Substitutions in a minibinder against an alphaproteobacterial Hpt protein

The binder covers a largely helical surface of an Hpt protein from Alphaproteobacteria, where exposed methionine, leucine and isoleucine side chains lie among polar and charged ones. It is a 67-residue minibinder that meets this surface mainly with its first two helices. None of the binders here has been made or assayed, and both their structures and their effects on binding are computed.

Target sequence: MMSKIIDLDHLNAMTGGDVELAREVLGIFKHQSDIWGRLLDVNAPCEQWADAAHSIKGSARSIGAMELGEACHAAEIRGREGNVSAAEAGVLISAIKDKMTEATEALAKVEHQLSMSESFKAS

Starting binder sequence: DELIEALLDLLEMYQRFVREAREAGDEEAYRAYKEQFDKIVRVLRKLLRQRPDPKARARFERILGGN

Computed backbone of the complex, before any changes:
Amino acid sequence: MMSKIIDLDHLNAMTGGDVELAREVLGIFKHQSDIWGRLLDVNAPCEQWADAAHSIKGSARSIGAMELGEACHAAEIRGREGNVSAAEAGVLISAIKDKMTEATEALAKVEHQLSMSESFKAS
Amino acid sequence: DELIEALLDLLEMYQRFVREAREAGDEEAYRAYKEQFDKIVRVLRKLLRQRPDPKARARFERILGGN
């Protein structure tokens, strides 16, 4: 079994095989990534970026971005414990942002592939 | 259902953003957030039609009727 940044089988199952619905879902999350990037602020109280990590985790898992979900989970758990140095917060947030960049790039490729498949069928 | 729950969480967040933009008089932000809110509503309606989830349906309706 091959590991992928986005679990397409999971996404397909969650959208009932509806290609257009899958594209809409991916578009929503792709748009959302800029807002999440802003909320992941090392200078904010750790409860704040832990809350952001929690929100990102749920969304990541829902579309099959499991590595992003894992990075978010780790940050959420650590942030909830408190007493997080700026250096440690930076490491945790950078890990999320790296995985978010990977997921966003993978989403764009999947969205493009679904668009081509739909366009091919329509012609 | 992880996707429906995640989308409901986003819907509540955009409902807050819309309210805050309206209170601030930020028409540009209001329109942008409202567009995303409406898009999520359409997606949720499709998902809930495909698979019954009474708890998620009730939460969805509360969000739509609560503001």
């Amino acid at each position: 079994m091959m590991s992928k940044i986005i679990d397409l089988d999971h996404l397909n199952a969650m959208t009932g095989g509806d290609v257009e619905l899958a594209r809409e879902v991916l578009g929503i999350f792709k748009h959302q990534s800029d807002i999440w990037g802003r909320l992941l602020d090392v200078n904010a109280p750790c409860e704040q970026w832990a809350d952001a990590a929690h929100s990102i985790k749920g969304s990541a898992r829902s579309i099959g971005a499991m590595e992003l979900g894992e990075a978010c989970h780790a940050a959420e758990i650590r942030g909830r414990e408190g007493n997080v140095s700026a250096a440690e917060a930076g490491v945790l947030i950078s890990a999320i942002k790296d995985k978010m960049t990977e997921a966003t790039e993978a989403l764009a490729k999947v969205e493009h592939q679904l668009s081509m498949s739909e366009s091919f069928k329509a012609s | 259902d992880e996707l429906i729950e995640a989308l409901l969480d986003l819907l509540e967040m955009y409902q807050r953003f819309v309210r805050e933009a309206r209170e601030a008089g930020d028409e540009e932000a209001y329109r942008a957030y409202k567009e995303q809110f409406d898009k999520i509503v359409r997606v949720l309606r499709k998902l809930l039609r495909q698979r019954p989830d009474p708890k998620a349906r009730a939460r969805f309706e509360r969000i739509l009727g609560g503001n």

Each mutant is built on the baseline, the best design so far, and compared with it. Substitutions are always in the binder.

F17L+Q36W leaves predicted affinity about the same. In helix 2, tryptophan extends position 36 from target H31 onto G27 and I28 and adds a hydrogen bond to H31. In helix 1, however, the smaller L17 only grazes target I35, and binder K39 loses target I28. Gains and losses may cancel, and the starting design remains the baseline.

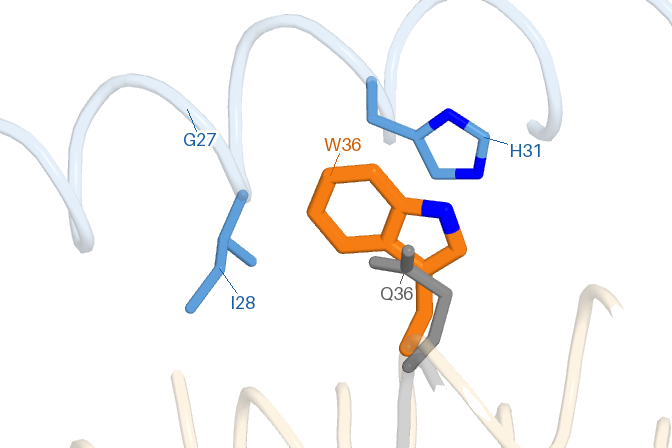
Q36W is shown by target G27, I28 and H31, with the old side chain gray, the new one orange and target residues blue. These views use one predicted model apiece and draw its polar contacts as dashes; only those that persist from model to model count as bonds in the text.

With L7V+K39I+V43F+K46H, computed binding goes down sharply. In the baseline, binder L7, K39 and V43 gather around target I28, while K46 forms a salt bridge with target E24. The mutant has no reliable modelled placement. Crowding by phenylalanine and loss of the lysine's charge are plausible causes, but the four changes cannot be separated.

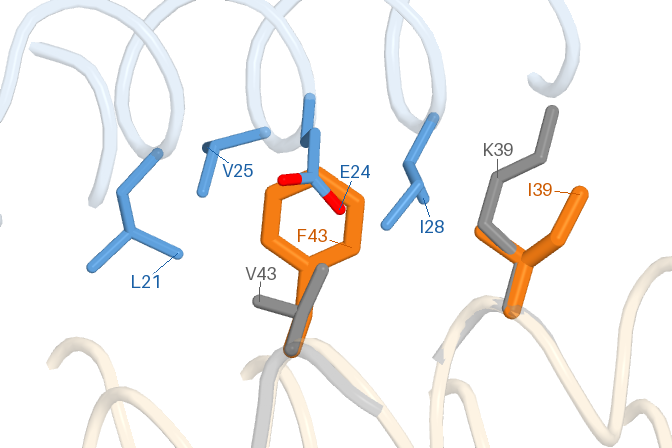
V43F and K39I are overlaid on the baseline pose near target L21, E24, V25 and I28.

D1K+A6G makes little difference to computed binding. Both original residues only brush the target, D1 at M14 and A6 around G58, S59 and S62, so there is probably little to lose. Elsewhere, binder L47 gains target T15 and R51 loses its hydrogen bond to the target backbone. The baseline stays.

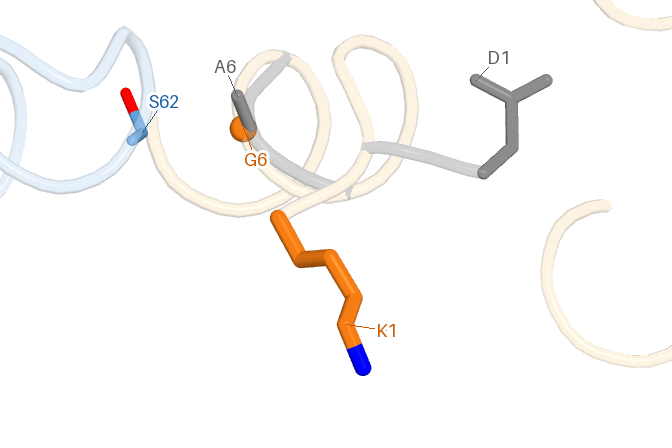
A6G and D1K appear with target S62, the old binder overlaid on the new pose.

Y14N+Q50M is predicted to improve binding. Asparagine keeps the hydrogen bond from helix 1 to target Q32 without the bulk of a ring. At the end of helix 2, methionine settles against target T15 and L21, which glutamine only skimmed, and its nonpolar chain is a natural partner for leucine. Binder Q36 also gains hydrogen bonds to target Q32 and the I28 backbone. Either substitution could be responsible, and both enter the baseline.

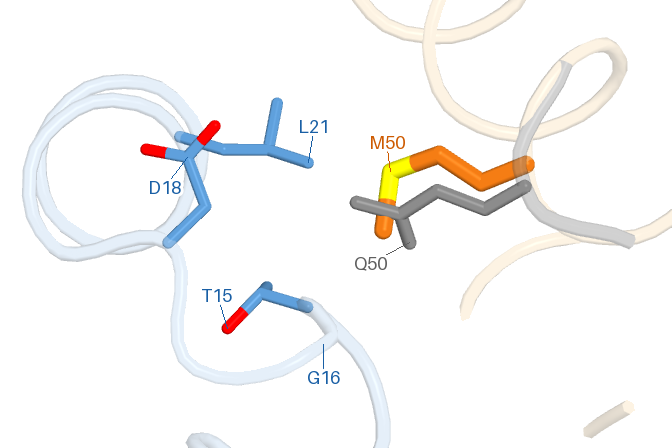
Q50M is shown with target T15, G16, D18 and L21.

Predicted affinity holds steady with Y33V+L47W. Valine keeps the tyrosine's contact with target I35, and tryptophan reaches beyond target L21 to M14 and V25. The wider nonpolar contact brings no evident benefit in this pairing, and neither substitution is kept.

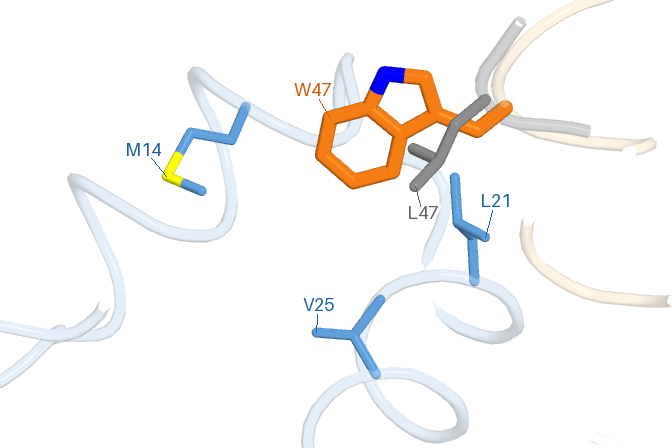
L47W is shown with target M14, L21 and V25.

For A32R+V43Y, predicted affinity falls steeply. Arginine replaces an alanine that hardly met the target and puts a positive charge beside target R38, where repulsion is likely. Tyrosine keeps the valine's contacts with target E24 and I28 and adds L21, but binder L3 and L10 both lose target F29. The large ring may be wedging the binder out of position.

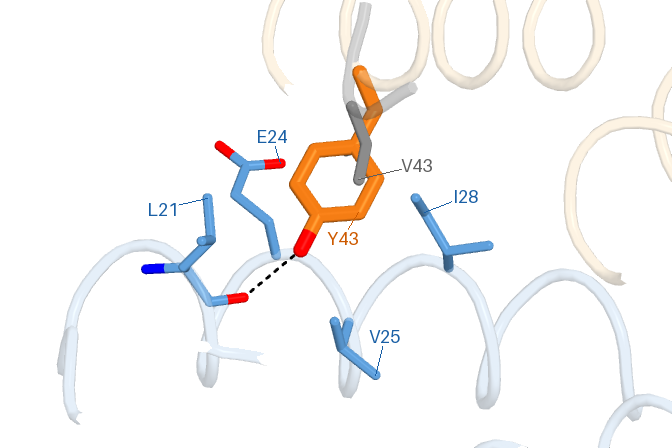
V43Y appears among target L21, E24, V25 and I28.

L10H+R16F+R51E is predicted to impair binding. Histidine in helix 1 trades the leucine's contact with target F29 for a hydrogen bond to target S59. In the loop after helix 2, glutamate gives up the arginine's contact with target M14 and cannot donate its hydrogen bond to the backbone there. Position 16 stays off the interface, so the other two substitutions are the likelier causes.

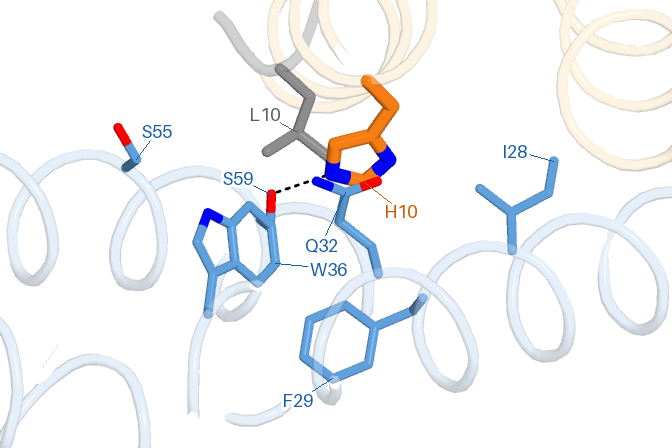
L10H is shown with target I28, F29, Q32, W36, S55 and S59.

Computed binding also goes down with K46Y+R51Y. Y46 still lies against target L21 and adds a hydrogen bond to target D18, but Y51 has only glancing contact where arginine held the backbone of target M14. Binder M50 slips off target L21 too. The new bond apparently fails to make up for a looser hold at this end of helix 2.

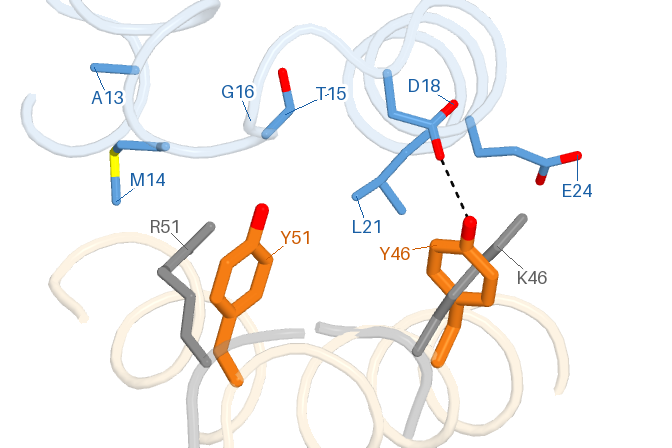
K46Y and R51Y are shown with target residues including M14, D18, L21 and E24.

D1M+R51F has no appreciable effect on predicted affinity. Phenylalanine loses the backbone hydrogen bond but stays against target M14, which the new N-terminal methionine also reaches. The bond therefore seems dispensable when nonpolar contact with M14 takes its place. The baseline is unchanged.

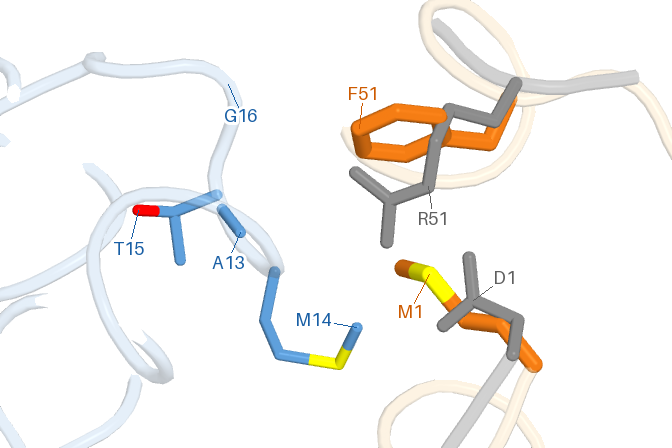
R51F and D1M are shown with target A13, M14, T15 and G16.

Predicted affinity decreases with L47A+R51H. Alanine scarcely reaches target L21, where leucine rested, and histidine keeps neither the arginine's hydrogen bond nor its close contact with target M14. Two neighboring holds weaken together, and either could account for the drop.

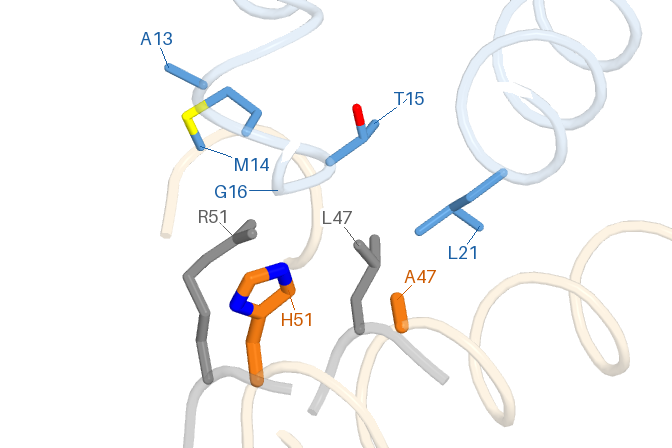
R51H and L47A appear with target A13, M14, T15, G16 and L21.

Q36S+K39L+V43K is predicted to impair binding severely. The mutant cannot be placed on the target with confidence, so any explanation rests on the old contacts. Serine is probably too short for the glutamine's hydrogen bonds to target H31, Q32 and the I28 backbone, and lysine brings length and charge to a spot where valine sat against target I28.

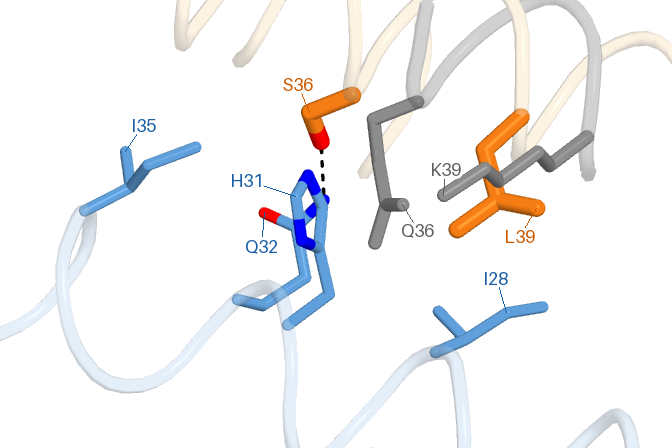
Q36S and K39L are shown with target I28, H31, Q32 and I35.

With L10D+L11A+Q36W+N67S, predicted affinity rises. Aspartate gives up the leucine's contacts with target F29 and W36 but accepts a hydrogen bond from target Q32. The binder's new tryptophan spreads over target G27, I28 and H31, keeping a hydrogen bond to H31, and binder N14 gains one to that same histidine. Positions 11 and 67 make no lasting target contact, which points to 10 and 36 without singling out either. All four substitutions join the baseline.

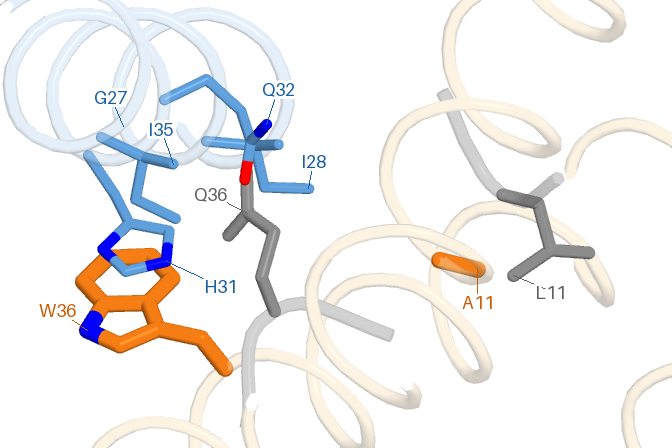
Q36W and L11A are shown with target G27, I28, H31, Q32 and I35.

E2I+W36Q leaves computed binding level. Isoleucine loses the glutamate's hydrogen bond to target H10 but lies along target R61 and S62. The restored glutamine bonds to target Q32 and the I28 backbone, while the hydrogen bonds to target H31 disappear. Glutamine and tryptophan look like comparable ways to fill this site, although E2I could mask a difference. The baseline keeps E2 and W36.

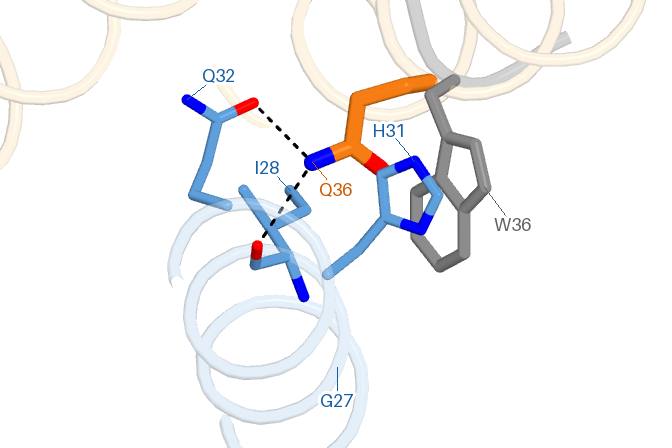
W36Q appears beside target G27, I28, H31 and Q32.

Computed binding goes up with D9R+F17L+E35R, and this mutant becomes the baseline. The contacts do not explain the gain. R9 only skims the target around S55 and S59, R35 stays clear of it, and L17 keeps target I35 while losing L39. Binder W36 also loses its hydrogen bond to target H31, and L47 loosens from target L21. Replacing two acids with arginines may help through longer-range electrostatics.

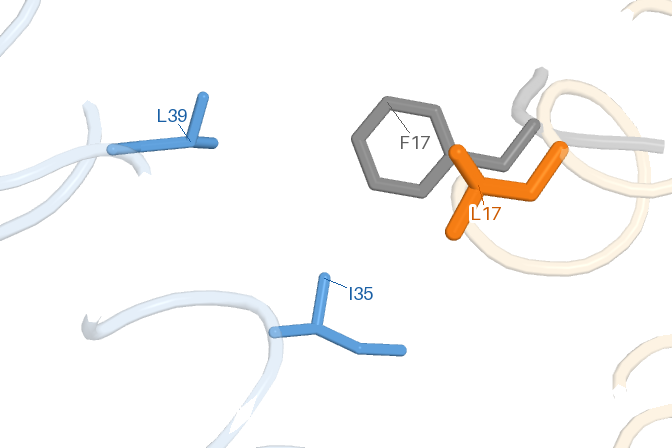
F17L is shown with target I35 and L39.

M13A+L47V produces no clear shift in predicted affinity. Alanine in helix 1 keeps target W36 but loses I35, while valine makes firm contact with target L21, which the leucine now only grazes. Binder K46 switches its salt bridge from target D18 to E24, and M50 picks up target T15. A loss on one helix may offset a gain on the other, and the pair is not kept.

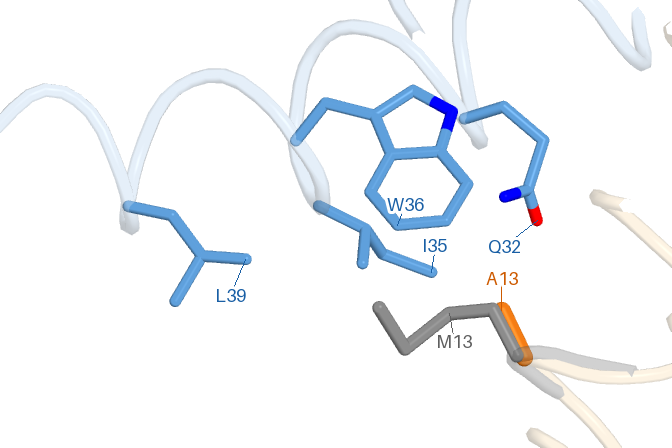
M13A is shown with target Q32, I35, W36 and L39.

E2K+V43Y causes a large decrease in predicted affinity, and no dependable bound structure emerges. Lysine puts a positive charge where glutamate lay against target R61 and bonded to target H10. Tyrosine again adds bulk where valine fits against target L21, E24 and I28. Its recurrence casts suspicion on position 43, though the charge reversal may contribute.

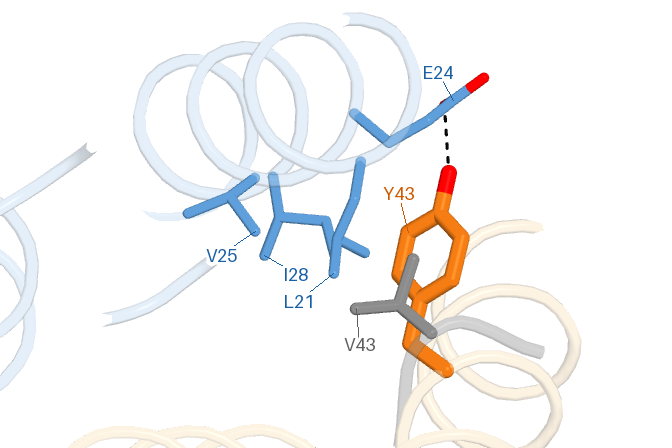
V43Y is overlaid on the baseline pose near target L21, E24, V25 and I28.

Predicted affinity increases with V18A+L47V, and both are carried forward. Valine again engages target L21, binder K46 pairs with target E24, and M50 meets target T15. Position 18 makes no regular target contact before or after. The same rearrangement gave no net gain alongside M13A, which suggests that it pays when M13 is retained, although an indirect effect of V18A is also possible.

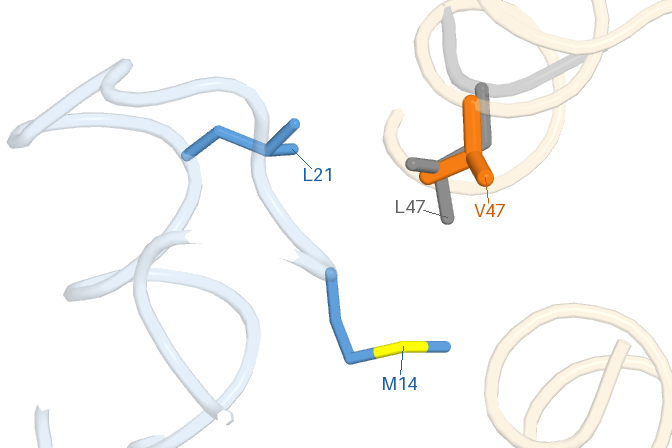
L47V is shown with target M14 and L21.

This mutant is the best design overall, with predicted binding far better than that of the start. It carries D9R+L10D+L11A+Y14N+F17L+V18A+E35R+Q36W+L47V+Q50M+N67S.

Final binder sequence: DELIEALLRDAEMNQRLAREAREAGDEEAYRAYKRWFDKIVRVLRKVLRMRPDPKARARFERILGGS

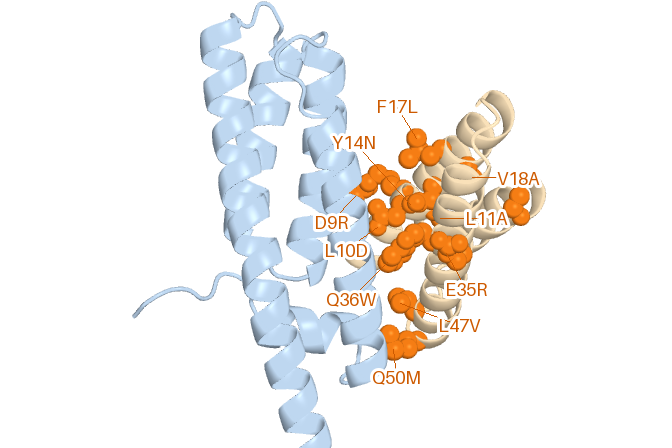
The final complex is shown with the target pale blue, the binder pale orange and side chains that differ from the start as orange spheres.

The predictions favor a binder that surrounds target I28 with nonpolar side chains, here L7, W36, I40 and V43, with glutamine a plausible alternative at 36. Beside that core, short polar residues at binder 10 and 14 hydrogen bond to target Q32, and N14 also to H31. Binder M13, L17 and Y33 cover target I35, while L3 lies against target M14, V25 and S62. Toward the end of helix 2, the favored design meets target L21 with moderately sized nonpolar residues, V47 and M50, pairs K46 with target E24, and bonds R51 to the backbone of target M14.

Because substitutions always come in groups, the cautions are inferences too. The strongest is to keep binder position 43 small and nonpolar, since every mutant with phenylalanine, tyrosine or lysine there shows a large loss in computed binding. The predictions also argue against positive charges at binder 32 and 2, next to target R38 and R61, and against replacing R51 with a side chain that no longer rests on target M14.